# Design review: a minibinder against a bacterial DUF5069 protein

The starting design was a helical minibinder of 74 residues, set against a bacterial DUF5069 domain-containing protein, of which the sequence here may be a single domain. All structures and binding effects described are model predictions, and experiments could show something different.

Target sequence: MDLTQSFPRSPKNKLSGLVMVPRMLDKARAYNANTLGEYIFPCPLDKIILEYMETDDEKIIRLVQKLGDKEIGLWIDKQCSNRSQIEKDRINNKILERKPDTQESLDYFTKIRDQIDPTHTDIVTWVDLLDLDENRIPPKTQQ

Starting binder: MEKLKKEIANLDNKYFFKYVKLIRAEFPLSREEVAEYFYQILEANGYEELDNLSDEEAKELFEKVFQTFLLRAH

A model of the two together, with the target as the first chain:
């Protein structure tokens, strides 16, 4: 995975019922290949998901060297075997609903969004800004 | 390196302190954890040490590091 030439999957994508995991695996593969570019592994939100799964970044790095997403999903299913999808959705929503909490972070959020497309005032969460920045959300106006 | 990590962790700079405070308001990170992420971003951009920054250089550097962190923390 070469993240100097492509984007990781959306933070909204799920594996084994957990958001961020497909994106985190893309970053872990790029970490092993030394092609992470400006991305960070593990980033602060990766750590939240890793803690939920009772594992760490070193385990994930080893898993992606040997296994594809399907097999890793089976491993995650075992790690989370006594947790319902309702419980998983609580952490999913916590991540998906994150917004700028300070005026300075809001100013940077707004600056980045407006540089990409100022007509997308409906974008207010970090994950939606990432999707806009990584070309997954089309402009509201003609390109 | 560990030396650069220690320098950042003990850095006496008003822009660094400002952004540490702002990050800790949004993320459940210790000051040491924030310093570690700043180290990673600086290292990725080719910095080996933080010597003799003018006030304007420090302002620009830590603002850039903060912007990178906000985008890549997710």
């Amino acid at each position: 995975m070469d993240l100097t030439q492509s984007f990781p999957r959306s933070p909204k994508n799920k594996l084994s019922g957990l958001v961020m995991v497909p994106r985190m695996l893309d970053k872990a593969r790029a970490y092993n290949a030394n092609t992470l570019g400006e991305y960070i592994f593990p980033c602060p939100l990766d750590k939240i998901i890793l803690e939920y799964m009772e594992t760490d970044d070193e385990k994930i790095i080893r898993l992606v060297q040997k296994l594809g997403d399907k097999e890793i999903g089976l491993w995650i299913d075992k790690q989370c075997s006594n947790r319902s999808q309702i419980e998983k959705d609580r952490i999913n929503n916590k991540i998906l609903e994150r917004k700028p909490d300070t005026q300075e972070s809001l100013d940077y959020f707004t600056k980045i969004r407006d540089q990409i497309d100022p007509t997308h005032t409906d974008i207010v969460t970090w994950v939606d800004l990432l999707d806009l920045d990584e070309n997954r959300i089309p402009p509201k106006t003609q390109q | 390196m560990e030396k650069l990590k220690k320098e950042i962790a003990n850095l006496d700079n008003k822009y660094f302190f400002k952004y540490v405070k702002l990050i800790r308001a949004e993320f459940p990170l210790s000051r040491e954890e924030v310093a570690e992420y700043f180290y990673q971003i600086l290292e990725a951009n080719g910095y080996e040490e933080l010597d003799n920054l003018s006030d304007e250089e420090a302002k620009e550097l830590f603002e850039k590091v903060f912007q990178t962190f906000l985008l890549r923390a997710h």

The binder's helix 2 lay along target residues 98 to 105, with K18 forming a salt bridge to target E104 and E26 hydrogen bonding to target R98, D101 and S105. Binder F27, L29, Y37, F69 and A73 gathered around target P44. On helix 4, Q67 and L70 rested against target Y108, and the binder's terminal H74 reached target L45, W126 and L130.

Each variant was made from the parent, meaning the best design at that point, and compared with it.

## E7Q and Q67M

With E7Q and Q67M, the binder was predicted to bind more tightly, and this variant became the parent. Position 7, in helix 1, made no lasting contact with the target as either residue. In helix 4, glutamine 67 had touched only target Y108, whereas methionine also reached K111 and I112. Binder Y19 engaged target Y108 as L70 moved off it, and binder E63 gained a salt bridge to target K111.

A flexible nonpolar side chain plausibly suited this largely hydrophobic helix face, although the substitutions were not tested separately.

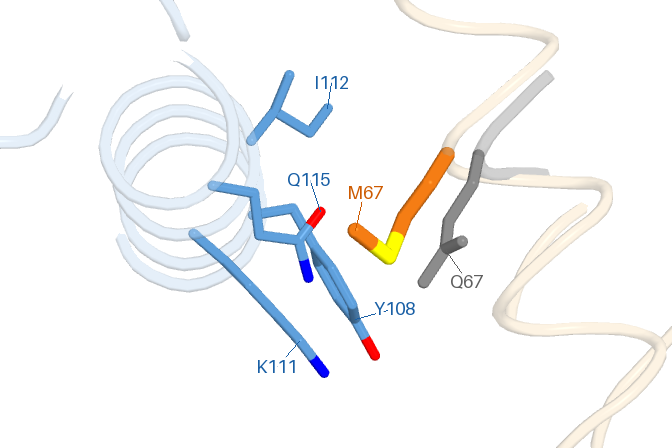
Q67M beside target Y108, K111, I112 and Q115, with the old side chain in gray, the new one in orange and target residues in blue. Dashes in these pictures mark polar contacts in a single prediction; some don't hold up in repeat predictions, and the text doesn't count them.

## L22I

L22I, in helix 2, was predicted to strengthen binding and was carried forward. Both leucine and isoleucine lay against target E104. Binder E26 gained packing with target S105, while the salt bridge from K18 to target E104 and a hydrogen bond from E63 to target Y108 disappeared. The branched isoleucine may have seated the helix differently, but the contacts did not clearly explain the gain.

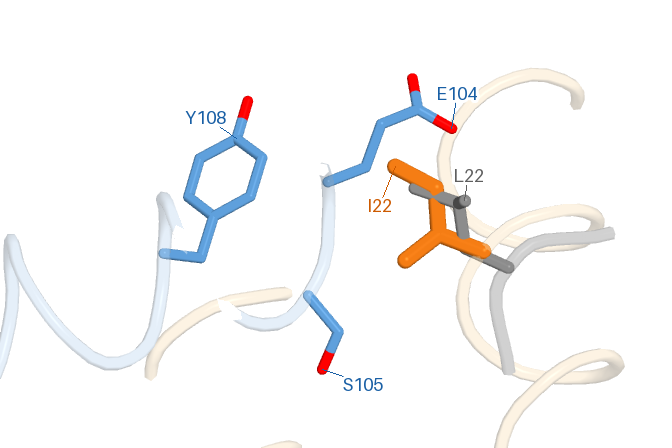
L22I with target E104, S105 and Y108.

## A73V

The A73V variant was predicted to bind more weakly and was not kept. At the end of helix 4, alanine had sat against target P44 and made a backbone hydrogen bond with target L45. Valine kept the packing but lost the bond, and binder E26 lost hydrogen bonds to target R98 and T102. In this parent, the extra bulk may have displaced a closely fitted helix end.

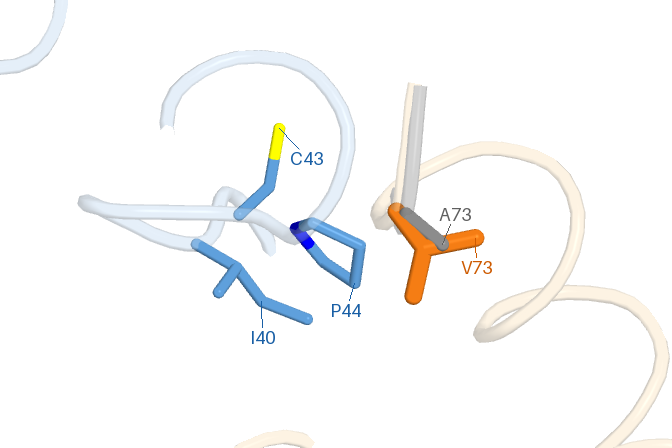
A73V next to target I40, C43 and P44.

## E63R, F66Y and H74E

Together, E63R, F66Y and H74E were predicted to weaken binding greatly, so the parent stayed. In helix 4, arginine 63 still touched target Y108 but replaced the salt bridge to target K111 with a close approach of positive charges. Tyrosine 66 kept the contact with target Y108 and added E104. At the terminus, glutamate 74 retained histidine's packing and formed a salt bridge with target R98 in place of a hydrogen bond.

The charge reversal was a plausible cause, but placing a hydroxyl or a carboxylate against nonpolar surface could also have been costly.

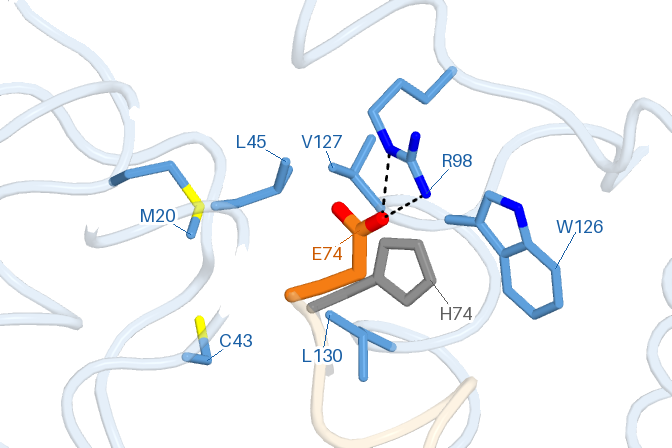
H74E among target residues including L45, R98, W126 and L130.

## D55E, K59E and F62L

The variant carrying D55E, K59E and F62L was predicted to bind better and became the parent. None of these helix 4 positions held a stable target contact before or after. Elsewhere, binder I22 came against target Y108 as Y19 withdrew from it. An indirect effect through helix packing or overall charge was possible, but no single substitution could be credited.

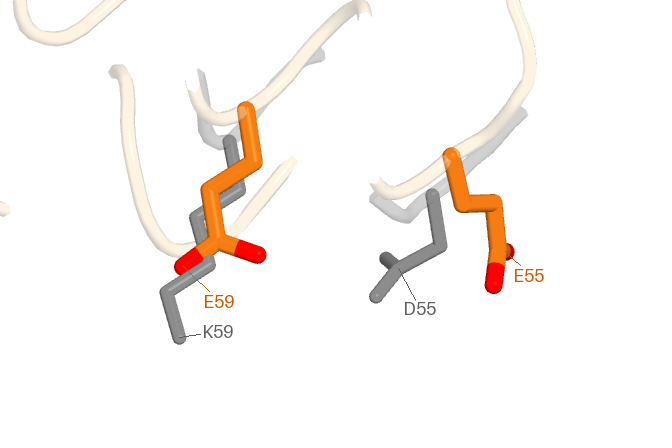
D55E and K59E, with no target residue near enough to be drawn.

## I8L and A73V

Pairing I8L with A73V was predicted to weaken binding, and neither was retained. Position 8, in helix 1, stayed out of the interface. Valine 73 again lost the backbone bond to target L45, and binder E26 lost its bond to target R98. New hydrogen bonds from binder Q40 to the backbone of target G37 and Y39 evidently did not compensate. The result resembled that of A73V alone.

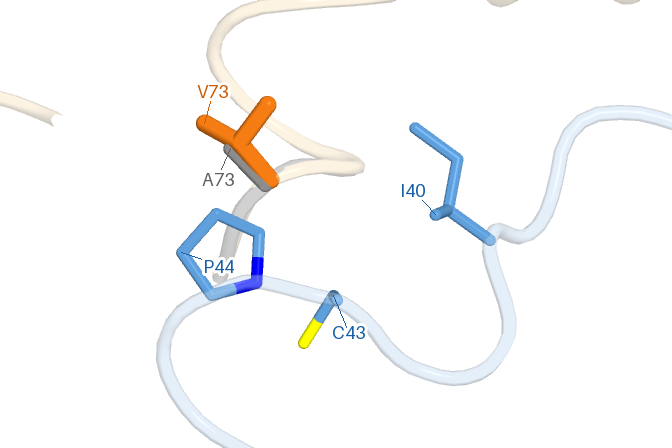
A73V in this pair, shown with target I40, C43 and P44.

## F27N and F69Q

With F27N and F69Q, the design was predicted to bind worse, leaving the parent in place. Both phenylalanines, one in the loop after helix 2 and one in helix 4, had contacted target P44. Asparagine 27 still did, but glutamine 69 only grazed target I40, and binder Y37 lost its contacts with target P44 and K47. Aromatic rings pack well against proline, so polar amides were probably a poorer cover, though the share of each was unresolved.

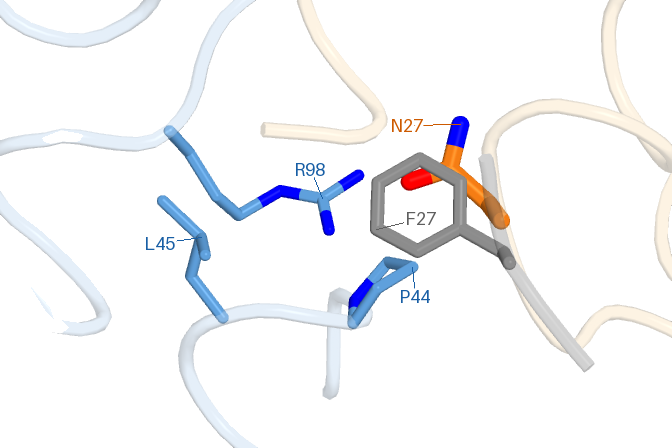
F27N near target P44, L45 and R98.

## M67I

M67I was predicted to leave binding about the same, and methionine stayed. Isoleucine touched target I112 but gave up methionine's contacts with target Y108 and K111. This suggested that nonpolar contact with I112 mattered more than the full reach of the side chain.

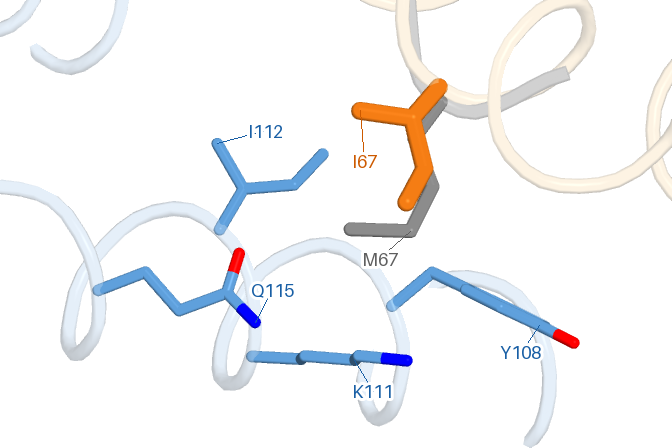
M67I facing target Y108, K111, I112 and Q115.

## L70V

The single substitution L70V was predicted to weaken binding sharply and was dropped. In helix 4, valine contacted target I112 and W126 just as leucine had, and the only loss elsewhere was the packing of binder E26 against target D101. These contacts did not explain so large an effect. The shorter valine may have filled the hydrophobic site less well, and it is also less favorable in a helix.

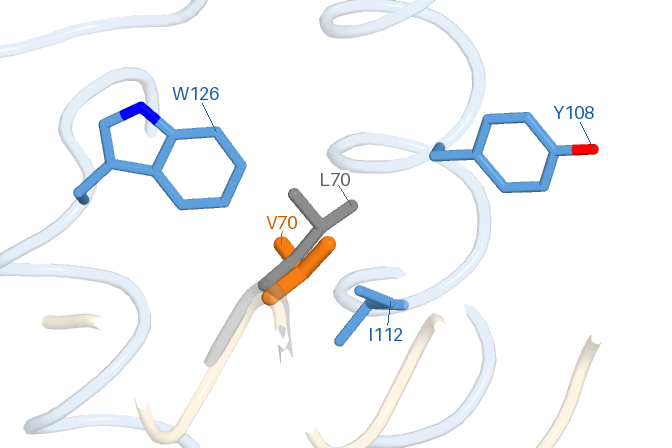
L70V with target Y108, I112 and W126.

## E49S

Predicted binding was essentially unchanged by E49S, which was not adopted. This loop position had no persistent target contact as glutamate or serine, consistent with a site that contributed little to the interface.

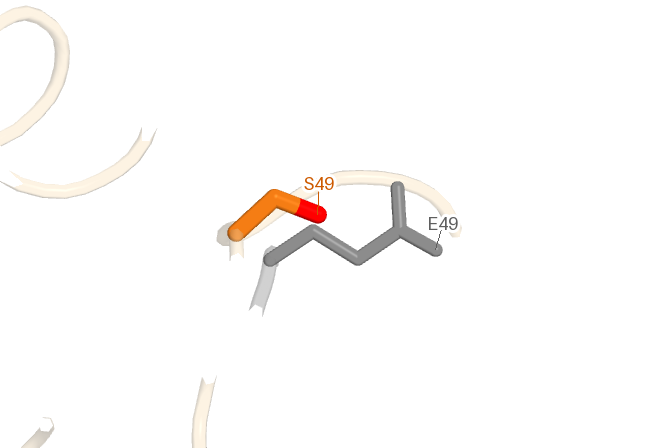
E49S, with no target residue close enough to appear.

## F16Y, A25K and A73V

A variant combining F16Y, A25K and A73V was predicted to bind more weakly and was set aside. In helix 2, position 16 remained outside the interface, while lysine 25 formed a salt bridge to target E104 where alanine had only brushed D101 and T102. Valine 73 once more lost the backbone bond to target L45, and binder Y37 came away from target P44 and K47. A73V could have accounted for the decline, leaving the value of the new salt bridge unknown.

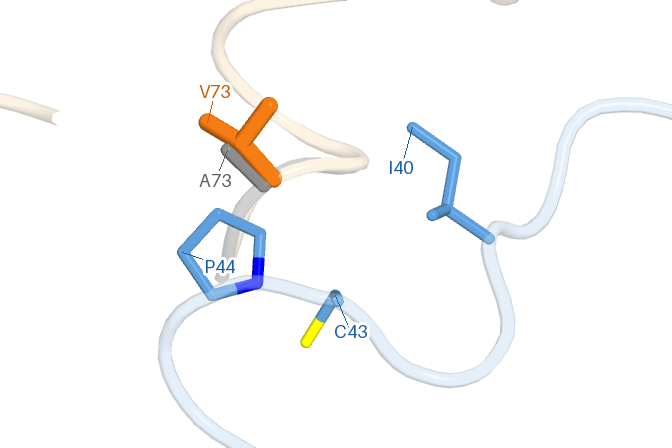
A73V in this combination, beside target I40, C43 and P44.

## Y19K, E63K and F66Y

With Y19K, E63K and F66Y, the binder was predicted to bind far worse, and the parent was retained. Lysine 19, in helix 2, exchanged a marginal contact with target Y108 for a salt bridge to target E104. Lysine 63 lost the salt bridge to target K111 and most of its contact with Y108. Tyrosine 66 again spanned target E104 and Y108, while binder I22 lost its packing with target S105 and Y108.

Both variants that combined a positive residue at 63 with F66Y fell steeply, so the effects of those two changes could not be separated.

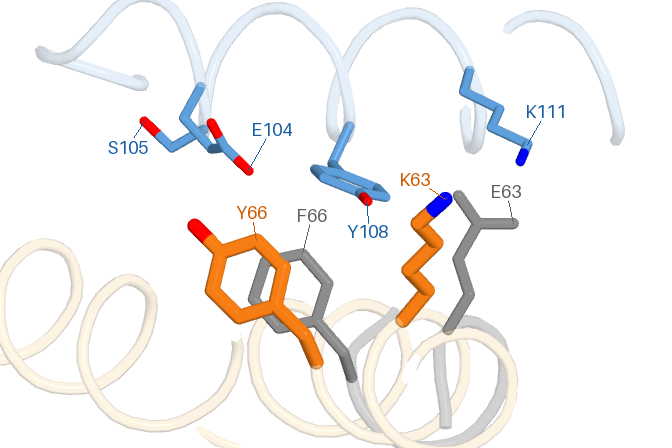
F66Y and E63K opposite target E104, S105, Y108 and K111.

## I22M, Y37F and E63L

I22M, Y37F and E63L were together predicted to weaken binding, and none was carried forward. Methionine 22 kept target E104 and Y108 but lost S105. In helix 3, phenylalanine 37 kept target I40 but lost P44 and, lacking a hydroxyl, the hydrogen bond to K47. Leucine 63 lay against target Y108 but could not pair with K111. Binder E26 also lost contacts with target D101 and S105. Any of these losses might have contributed.

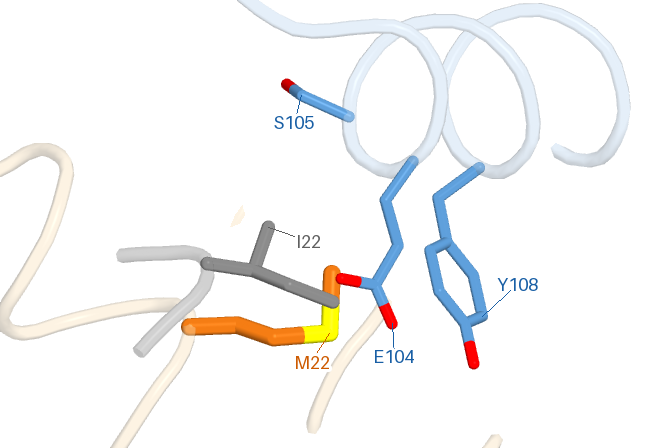
I22M alongside target E104, S105 and Y108.

## Y37G, L62F and A73V

The variant with Y37G, L62F and A73V was predicted to bind about as well as the parent and did not replace it. Glycine gave up the tyrosine's contacts with target I40, P44 and K47, and the restored phenylalanine 62 stayed off the target. Valine 73 again lacked the bond to target L45. Meanwhile, binder L29 reached target P44, and binder Q40 bonded to the backbone of target G37 and Y39.

Removing the tyrosine may have let the binder settle in a way that accommodated valine, though L62F could also have played a part.

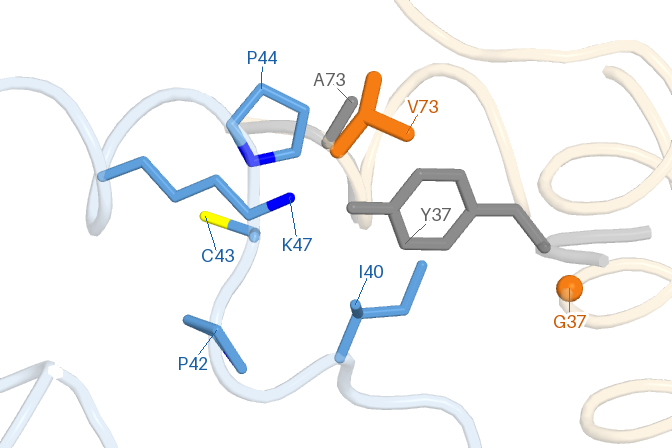
A73V and Y37G around target I40, P42, C43, P44 and K47.

## Y37G

On its own, Y37G was predicted to make no appreciable difference to binding, and tyrosine was kept. The ring's contacts vanished, as did the backbone bond between binder A73 and target L45. In possible compensation, binder L29 met target P44, I41 met target E38, and E26 formed a salt bridge with target R98. Neither the tyrosine nor that backbone bond appeared indispensable, so loss of the bond was not a full explanation for A73V.

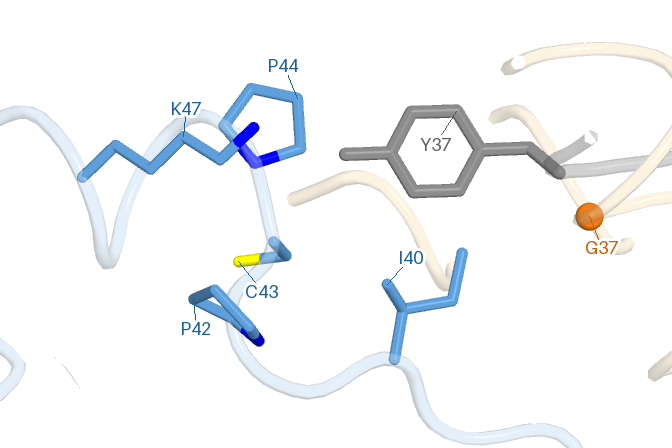
Y37G with target I40, P42, C43, P44 and K47.

## N45Y

The N45Y variant was predicted to bind about as tightly as the parent, which stayed. In helix 3, asparagine's hydrogen bond to target E38 gave way to ring packing against the same residue, apparently an even trade.

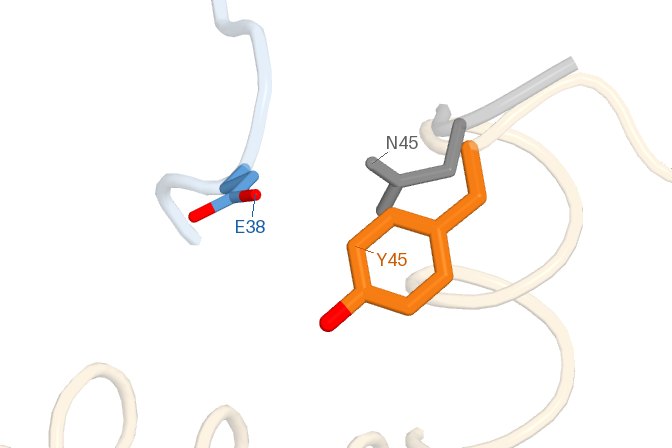
N45Y beside target E38.

## The final design

The best design carried E7Q, L22I, D55E, K59E, F62L and Q67M. It was predicted to bind far more tightly than the starting design, and its interface was modelled with confidence.

Final binder: MEKLKKQIANLDNKYFFKYVKIIRAEFPLSREEVAEYFYQILEANGYEELDNLSEEEAEELLEKVFMTFLLRAH

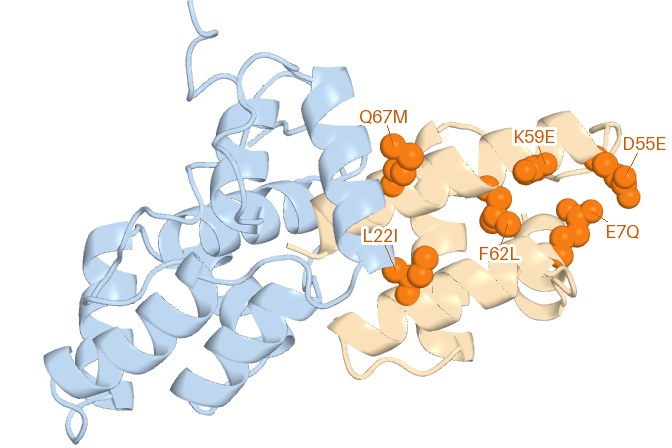
The whole final complex, with the target in pale blue, the binder in pale orange and side chains that differ from the start as orange spheres.

## What this target wants from a binder

The predictions favored nonpolar side chains over target Y108, I112 and W126. The clearest requirement was leucine at binder position 70, supported by methionine or isoleucine at 67. Isoleucine was preferred to leucine at 22, against target E104, S105 and Y108. Around target P44, the predictions favored keeping the aromatic pair F27 and F69, with a small alanine at 73, at least while binder Y37 was present.

Among polar positions, glutamate at 63 suited target K111: every variant that replaced it was predicted to bind worse, though always with other substitutions present. In the final model, binder E26 hydrogen bonded to target R98, D101 and S105, and binder R72 paired with target D133 and E134, but neither was varied. Binder positions 37, 45 and 49 tolerated the single substitutions tried.

The predictions argued against shortening binder L70 to valine, making both 27 and 69 polar, putting valine at 73 without making room, and combining a positive charge at 63 with tyrosine at 66.